# Swapping side chains in a nanobody against the M160 SRCR domain

The target was an SRCR domain of human scavenger receptor cysteine-rich type 1 protein M160.

Target sequence: LRLADGSNNCSGRVEVRIHEQWWTICDQNWKNEQALVVCKQLGCPFSVFGSRRAKPSNEARDIWINSISCTGNESALWDCTYDGKAKRTCFRRSDAGVICS

Starting nanobody, numbered sequentially along the chain: EVQLLESGGGEVQPGGSLRLSCAASGFTISDYAMSWYRQAPGKQREWVSTILPDGATTYAESVKGRFTISRDNAKNTLYLQMSSLRAEDTAVYYCAKPKTIKLSALGDEDRQYWGQGTLVTVKP

All structures and changes in binding were computed, and none was checked by experiment.

## Asp31 to Leu and Leu103 to Tyr

The binder's Asp31, in CDR1, only grazed target Tyr82. Leu103, in CDR3, rested against target Leu77 and Trp78 and made backbone hydrogen bonds with Trp78 and Cys80.

The variant was predicted to bind far worse than the starting design, which remained the current lead. It could not be placed reliably on the target, so no contacts explained the loss.

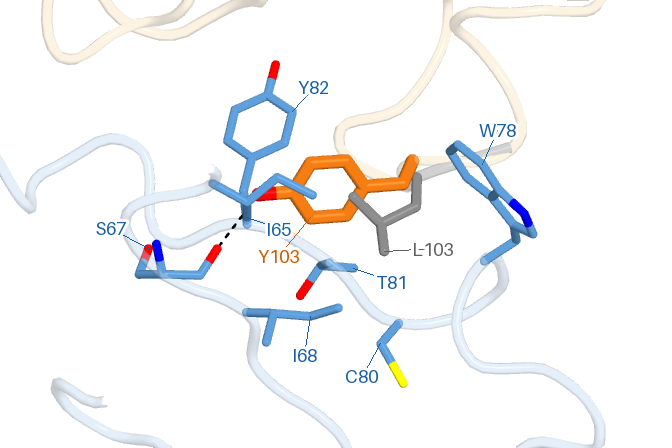
Leu103 to Tyr near target Trp78, Cys80 and Tyr82, with the old side chain gray, the new one orange and target residues blue. Only one of the repeated predictions is pictured each time, with dashes for its possible hydrogen bonds; a bond that most other predictions lack is treated as absent in the text.

## Ser104 to Asp

Ser104, in CDR3, touched target Trp78 and shared a backbone hydrogen bond with it.

The takeaway for this swap was that predicted binding deteriorated. Asp104 kept both contacts but brought its negative charge close to target Asp79. Repulsion probably outweighed the salt bridges gained elsewhere.

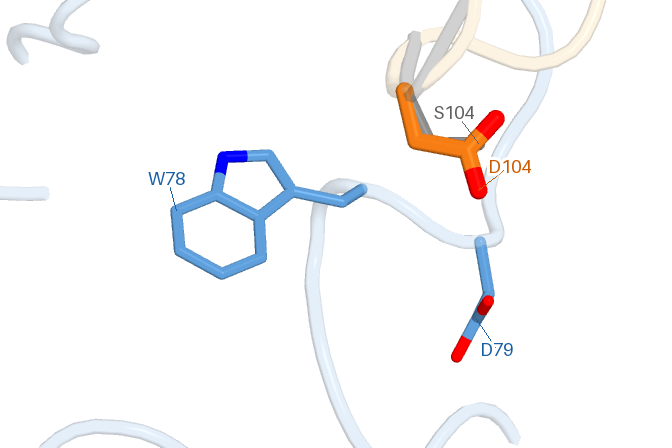
Ser104 to Asp beside target Trp78 and Asp79.

## Tyr32 to Asn, Leu103 to Trp, Ser104 to Ile and Gly107 to Leu

Binder Leu103 and Ser104 both held target Trp78. Tyr32 brushed target Tyr82, and Gly107, in CDR3, hardly reached target Ile18 and His19.

With these swaps, the modelled binder appeared to bind less tightly. Trp103 reached target Ile65, Ile68, Thr81 and Tyr82, and Leu107 met target Ile18 and Trp78, while Asn32 and Ile104 changed little. However, binder Ala33 lost target Tyr82 and binder Tyr37 lost target His19, suggesting that the added bulk shifted the fit.

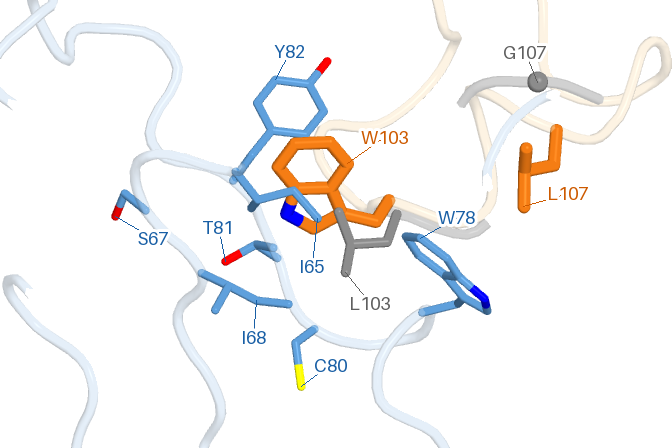
Leu103 to Trp and Gly107 to Leu, with target Ile65, Ile68, Trp78 and Tyr82.

## Ile29 to Phe, Asp31 to Ser, Pro53 to Arg and Ile101 to Gly

Binder Ile29 had no lasting contact and Asp31 only a faint one. Pro53, in CDR2, lay against target Tyr82 and Gly84. Ile101, in CDR3, touched target Thr81 and Tyr82 and bonded to the latter's backbone.

Built into the current lead, the swaps were predicted to preserve binding, and were not kept. Arg53 hydrogen-bonded to target Asp83, while Phe29 and Ser31 made no steady contact. Gly101 retained only the backbone bond, so gains and losses may have cancelled.

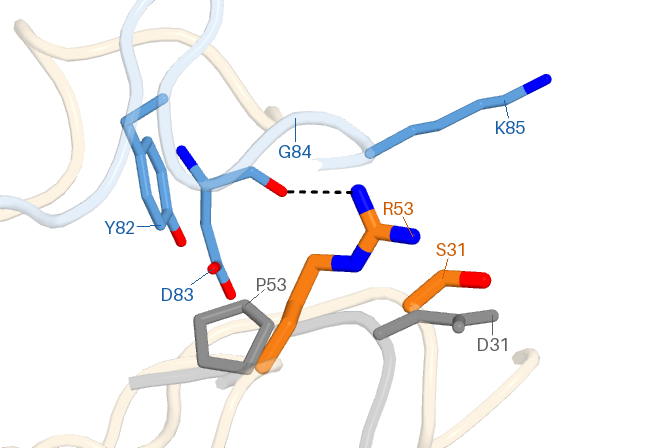
Pro53 to Arg and Asp31 to Ser, with target Tyr82 through Lys85.

## Ala33 to Pro and Pro53 to Arg

Ala33, in CDR1, touched target Tyr82 and hydrogen-bonded to it through its own backbone. Pro53 sat against target Tyr82 and Gly84.

The predicted outcome was essentially no change, and the current lead stayed. Arg53 formed a salt bridge with target Asp83. Pro33, which has no backbone amide hydrogen, still touched target Tyr82 but lost the hydrogen bond, perhaps offsetting that gain.

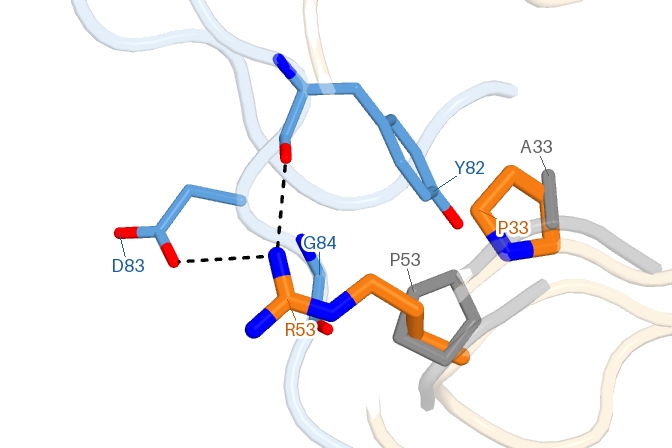
Pro53 to Arg and Ala33 to Pro, with target Tyr82, Asp83 and Gly84.

## Ala56 to Val

Ala56, in CDR2, had no consistent contact with the target.

Carrying Val56, the binder was expected to attach slightly more firmly, and it became the current lead. Valine just skimmed target Asp62 and Trp64, too lightly to explain much.

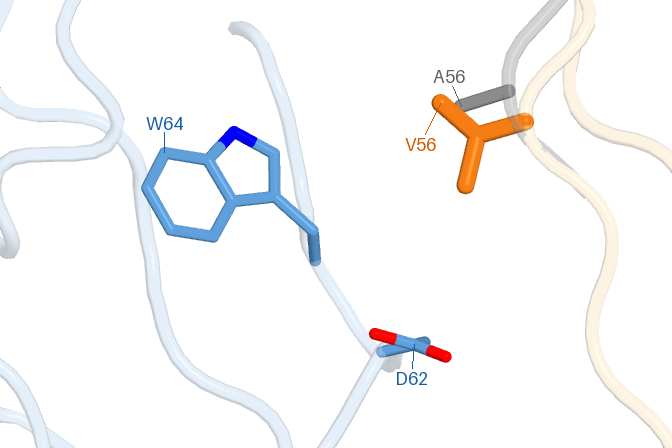
Ala56 to Val near target Asp62 and Trp64.

## Thr50 to Asn, Pro53 to Thr, Leu103 to Tyr and Gly107 to His

Binder Thr50 and Gly107 both grazed target His19. Pro53 rested on target Tyr82 and Gly84, and Leu103 on target Ile68, Leu77 and Trp78.

This variant was predicted to bind far worse and was dropped. No trustworthy bound arrangement emerged, and no single swap could be blamed.

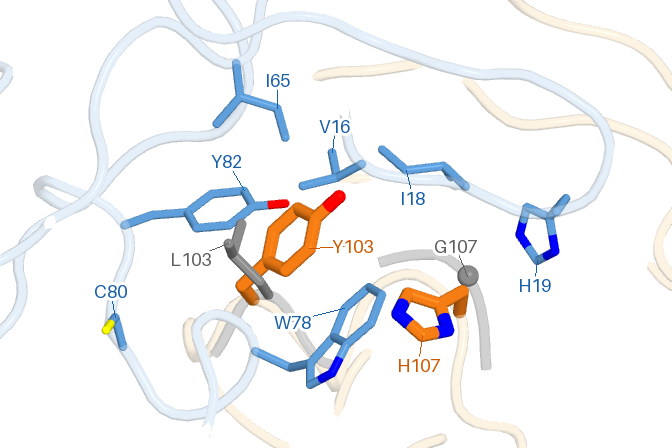
Leu103 to Tyr and Gly107 to His, with target Ile18, His19, Trp78 and Tyr82.

## Ala33 to Tyr, Leu52 to Tyr, Pro53 to Arg and Ile101 to Ala

In the current lead, Ala33 had no steady contact. Leu52 touched target Trp23, Pro53 target Tyr82 and Gly84, and Ile101 target Thr81 and the Tyr82 backbone.

The takeaway was that predicted binding improved, and all four swaps were carried forward. Tyr33 covered target Tyr82 and Gly84, while Tyr52 spanned target Trp23, Tyr82, Lys85 and Ala86. Arg53 hydrogen-bonded to the target backbone at Asp83 and Gly84, and Ala101 kept its backbone bond. Broad rings and hydrogen-bond donors plausibly suited this loop, where glycine leaves the backbone accessible.

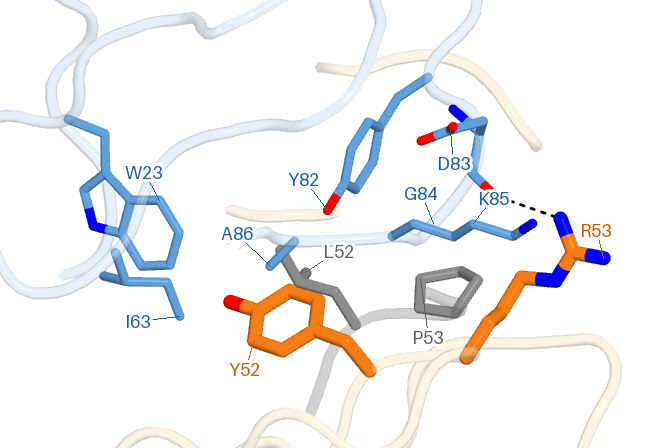
Leu52 to Tyr and Pro53 to Arg, with target Trp23 and Tyr82 through Ala86.

## Tyr33 to Ala, Tyr52 to Phe, Ala101 to Thr and Gly107 to Ser

The binder's two tyrosines lay along the target's Tyr82 loop. Ala101 bonded to that loop's backbone, and Gly107 skimmed target Ile18 and His19.

With these swaps, the modelled binder appeared to bind far less tightly. Ala33 lost target Gly84, Phe52 traded target Lys85 and Ala86 for Asp83, and binder Arg53 rearranged its bonds. Thr101 and Ser107 added little. Poorer coverage of the loop was a likely cause, though the swaps were not separated.

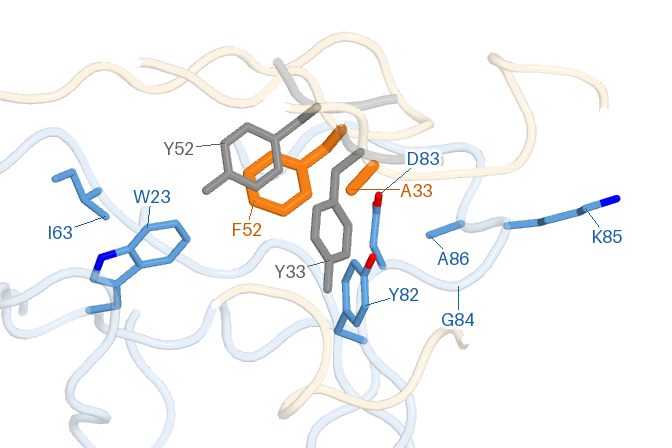
Tyr52 to Phe and Tyr33 to Ala, with target Trp23 and Tyr82 through Ala86.

## Tyr33 to His

Binder Tyr33 leaned on target Tyr82 and Gly84.

Introduced alone into the current lead, histidine loosened predicted binding. His33 kept target Tyr82 but missed Gly84, suggesting that the larger tyrosine ring was needed to span both.

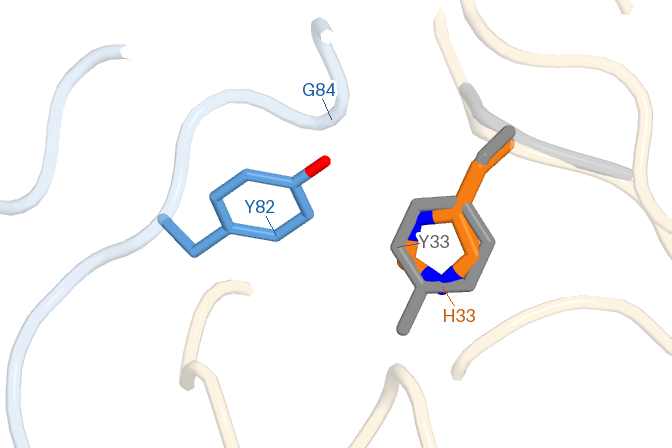
Tyr33 to His beside target Tyr82 and Gly84.

## Leu106 to Met

Leu106, in CDR3, nestled against target Ile18 and Tyr82, with its backbone bonded to target His19.

The computed outcome was no real change, so leucine stayed. Met106 kept these contacts and added target Trp23. Either nonpolar side chain apparently served.

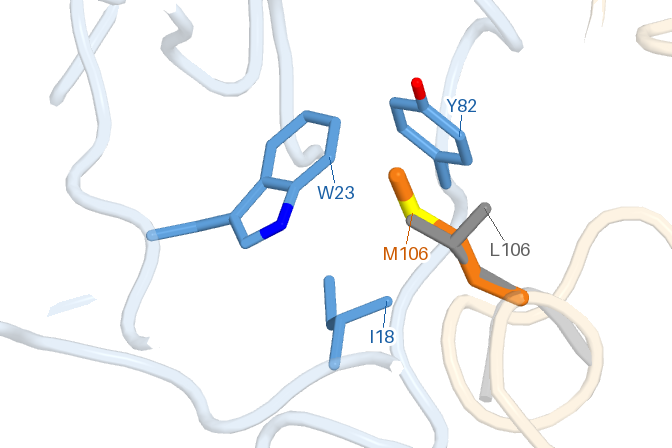
Leu106 to Met among target Ile18, Trp23 and Tyr82.

## Leu103 to Tyr and Leu106 to Glu

Binder Leu103 now sat among target Ile68, Leu77, Trp78 and Tyr82, while Leu106 touched target Ile18 and Tyr82.

Carrying both swaps, the binder was expected to attach about as firmly, and neither was adopted. Tyr103 additionally reached target Val16 and Ile65 but lost the backbone bond to Trp78. Charged Glu106 left the nonpolar patch, only grazing target Arg17 and His19. These effects may have balanced. Tyr103 was tolerated here, so the earlier losses probably depended on its surroundings or companion swaps.

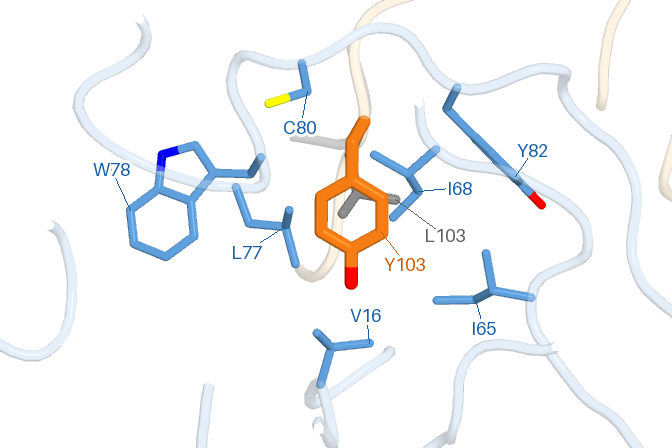
Leu103 to Tyr among target Val16, Ile65, Ile68, Trp78 and Tyr82.

## Thr57 to Glu and Ser104 to Met

Thr57, in CDR2, bonded through its backbone to target Arg88, and Ser104 held target Trp78.

The variant was predicted to bind about as well and was not kept. Both backbone bonds survived, and Met104 also touched target Asp79. Tolerance of uncharged methionine fitted the idea that aspartate's charge had been the problem there.

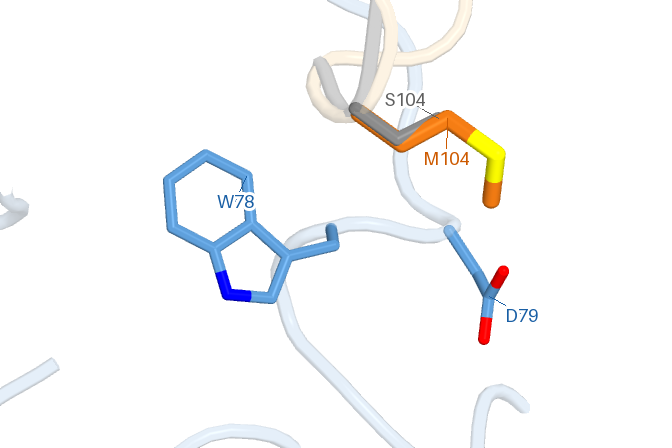
Ser104 to Met beside target Trp78 and Asp79.

## Gly107 to Val and Gln112 to Leu

Gly107 scarcely met target Ile18 and His19, and Gln112, also in CDR3, had no regular contact.

The takeaway for this pair was improved predicted binding, making it the current lead. Val107 settled against target Ile18 and Trp78, while Leu112 made no steady contact. Filling a nonpolar gap was the likeliest reason, but valine was never tested alone, and Leu107 had reached the same residues in a variant that fared worse.

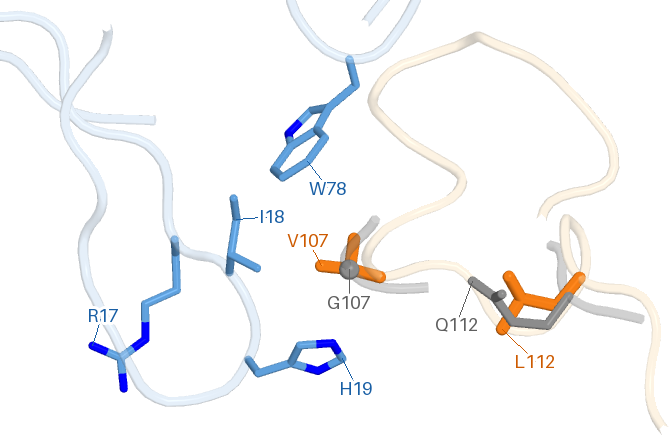
Gly107 to Val and Gln112 to Leu, with target Ile18, His19 and Trp78.

## Arg53 to Pro

Binder Arg53 hydrogen-bonded to the target backbone at Asp83 and Gly84, and lay against target Lys85 despite their like charges.

With proline restored, the modelled binder appeared to bind far less tightly, so arginine stayed. Pro53 touched target Trp64 and Gly84 but made neither bond, and binder Tyr33 and Tyr52 each lost contact with part of the loop. Since earlier Arg53 variants had brought no gain, its value probably depended on neighbors such as these tyrosines.

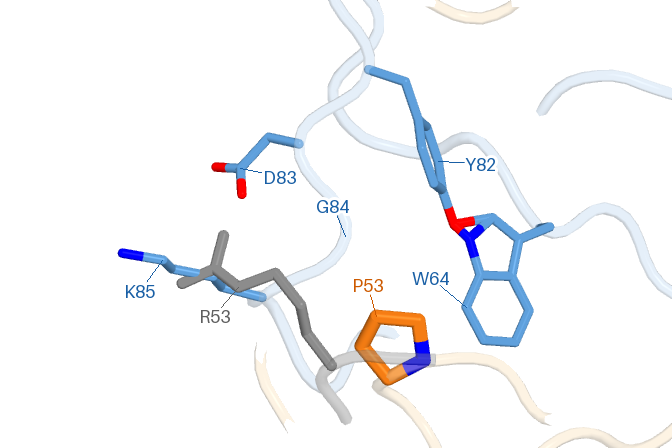
Arg53 to Pro, with target Trp64 and Tyr82 through Lys85.

## Val56 to Trp

Binder Val56 by now rested against target Ala86 and Arg88.

Placed in the current lead, tryptophan roughly preserved predicted binding and was not retained. Trp56 touched target Ala86 and Lys87. Binder Asp54 gained hydrogen bonds to the target backbone while Thr57 lost its bond to target Arg88, possibly an even trade.

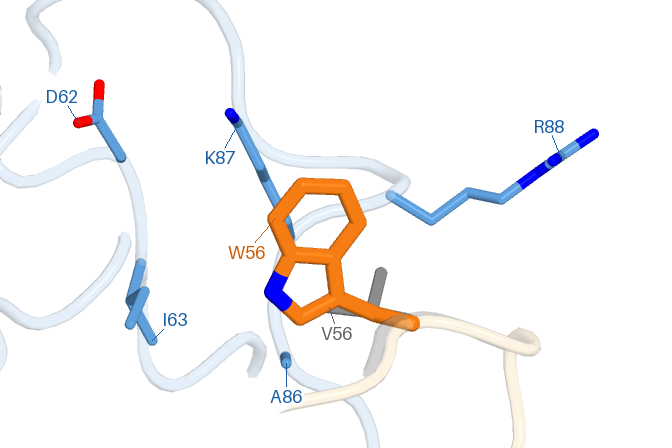
Val56 to Trp near target Ala86, Lys87 and Arg88.

## The final design

The best design carried Ala33 to Tyr, Leu52 to Tyr, Pro53 to Arg, Ala56 to Val, Ile101 to Ala, Gly107 to Val and Gln112 to Leu. It was predicted to bind far better than the start, with a confidently modelled interface.

Final sequence: EVQLLESGGGEVQPGGSLRLSCAASGFTISDYYMSWYRQAPGKQREWVSTIYRDGVTTYAESVKGRFTISRDNAKNTLYLQMSSLRAEDTAVYYCAKPKTAKLSALVDEDRLYWGQGTLVTVKP

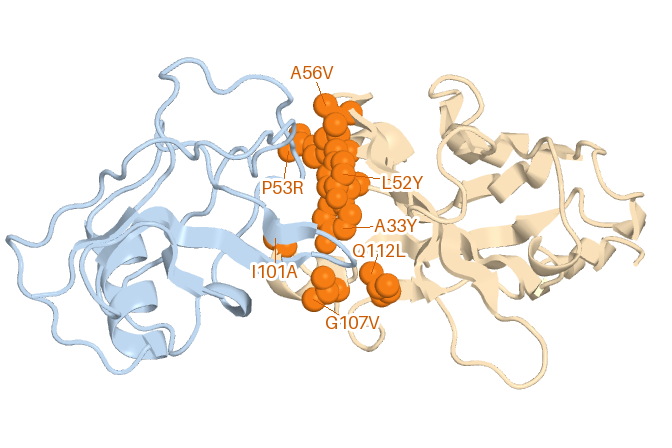
The final complex, with the target pale blue, the binder pale orange and side chains that differ from the start as orange spheres.

## What this target wants from a binder

Along the target loop from Tyr82 to Ala86, the predictions favored binder Tyr33, Tyr52 and Arg53 together: broad rings to cover the surface and arginine to hydrogen-bond to its backbone. Nearby, binder position 56 accepted valine or tryptophan.

Around target Ile18, Trp78 and Tyr82, they favored nonpolar CDR3 side chains: Leu103, leucine or methionine at 106, and Val107, which arrived with Leu112. Binder positions 101, 103 and 104 supplied backbone hydrogen bonds, and alanine sufficed at 101.

The predictions argued against aspartate at binder position 104 beside target Asp79, against shrinking Tyr33, and against restoring Pro53 once the tyrosines were present. Large aromatics at 103 could add contacts, but never appeared in a variant with better predicted binding.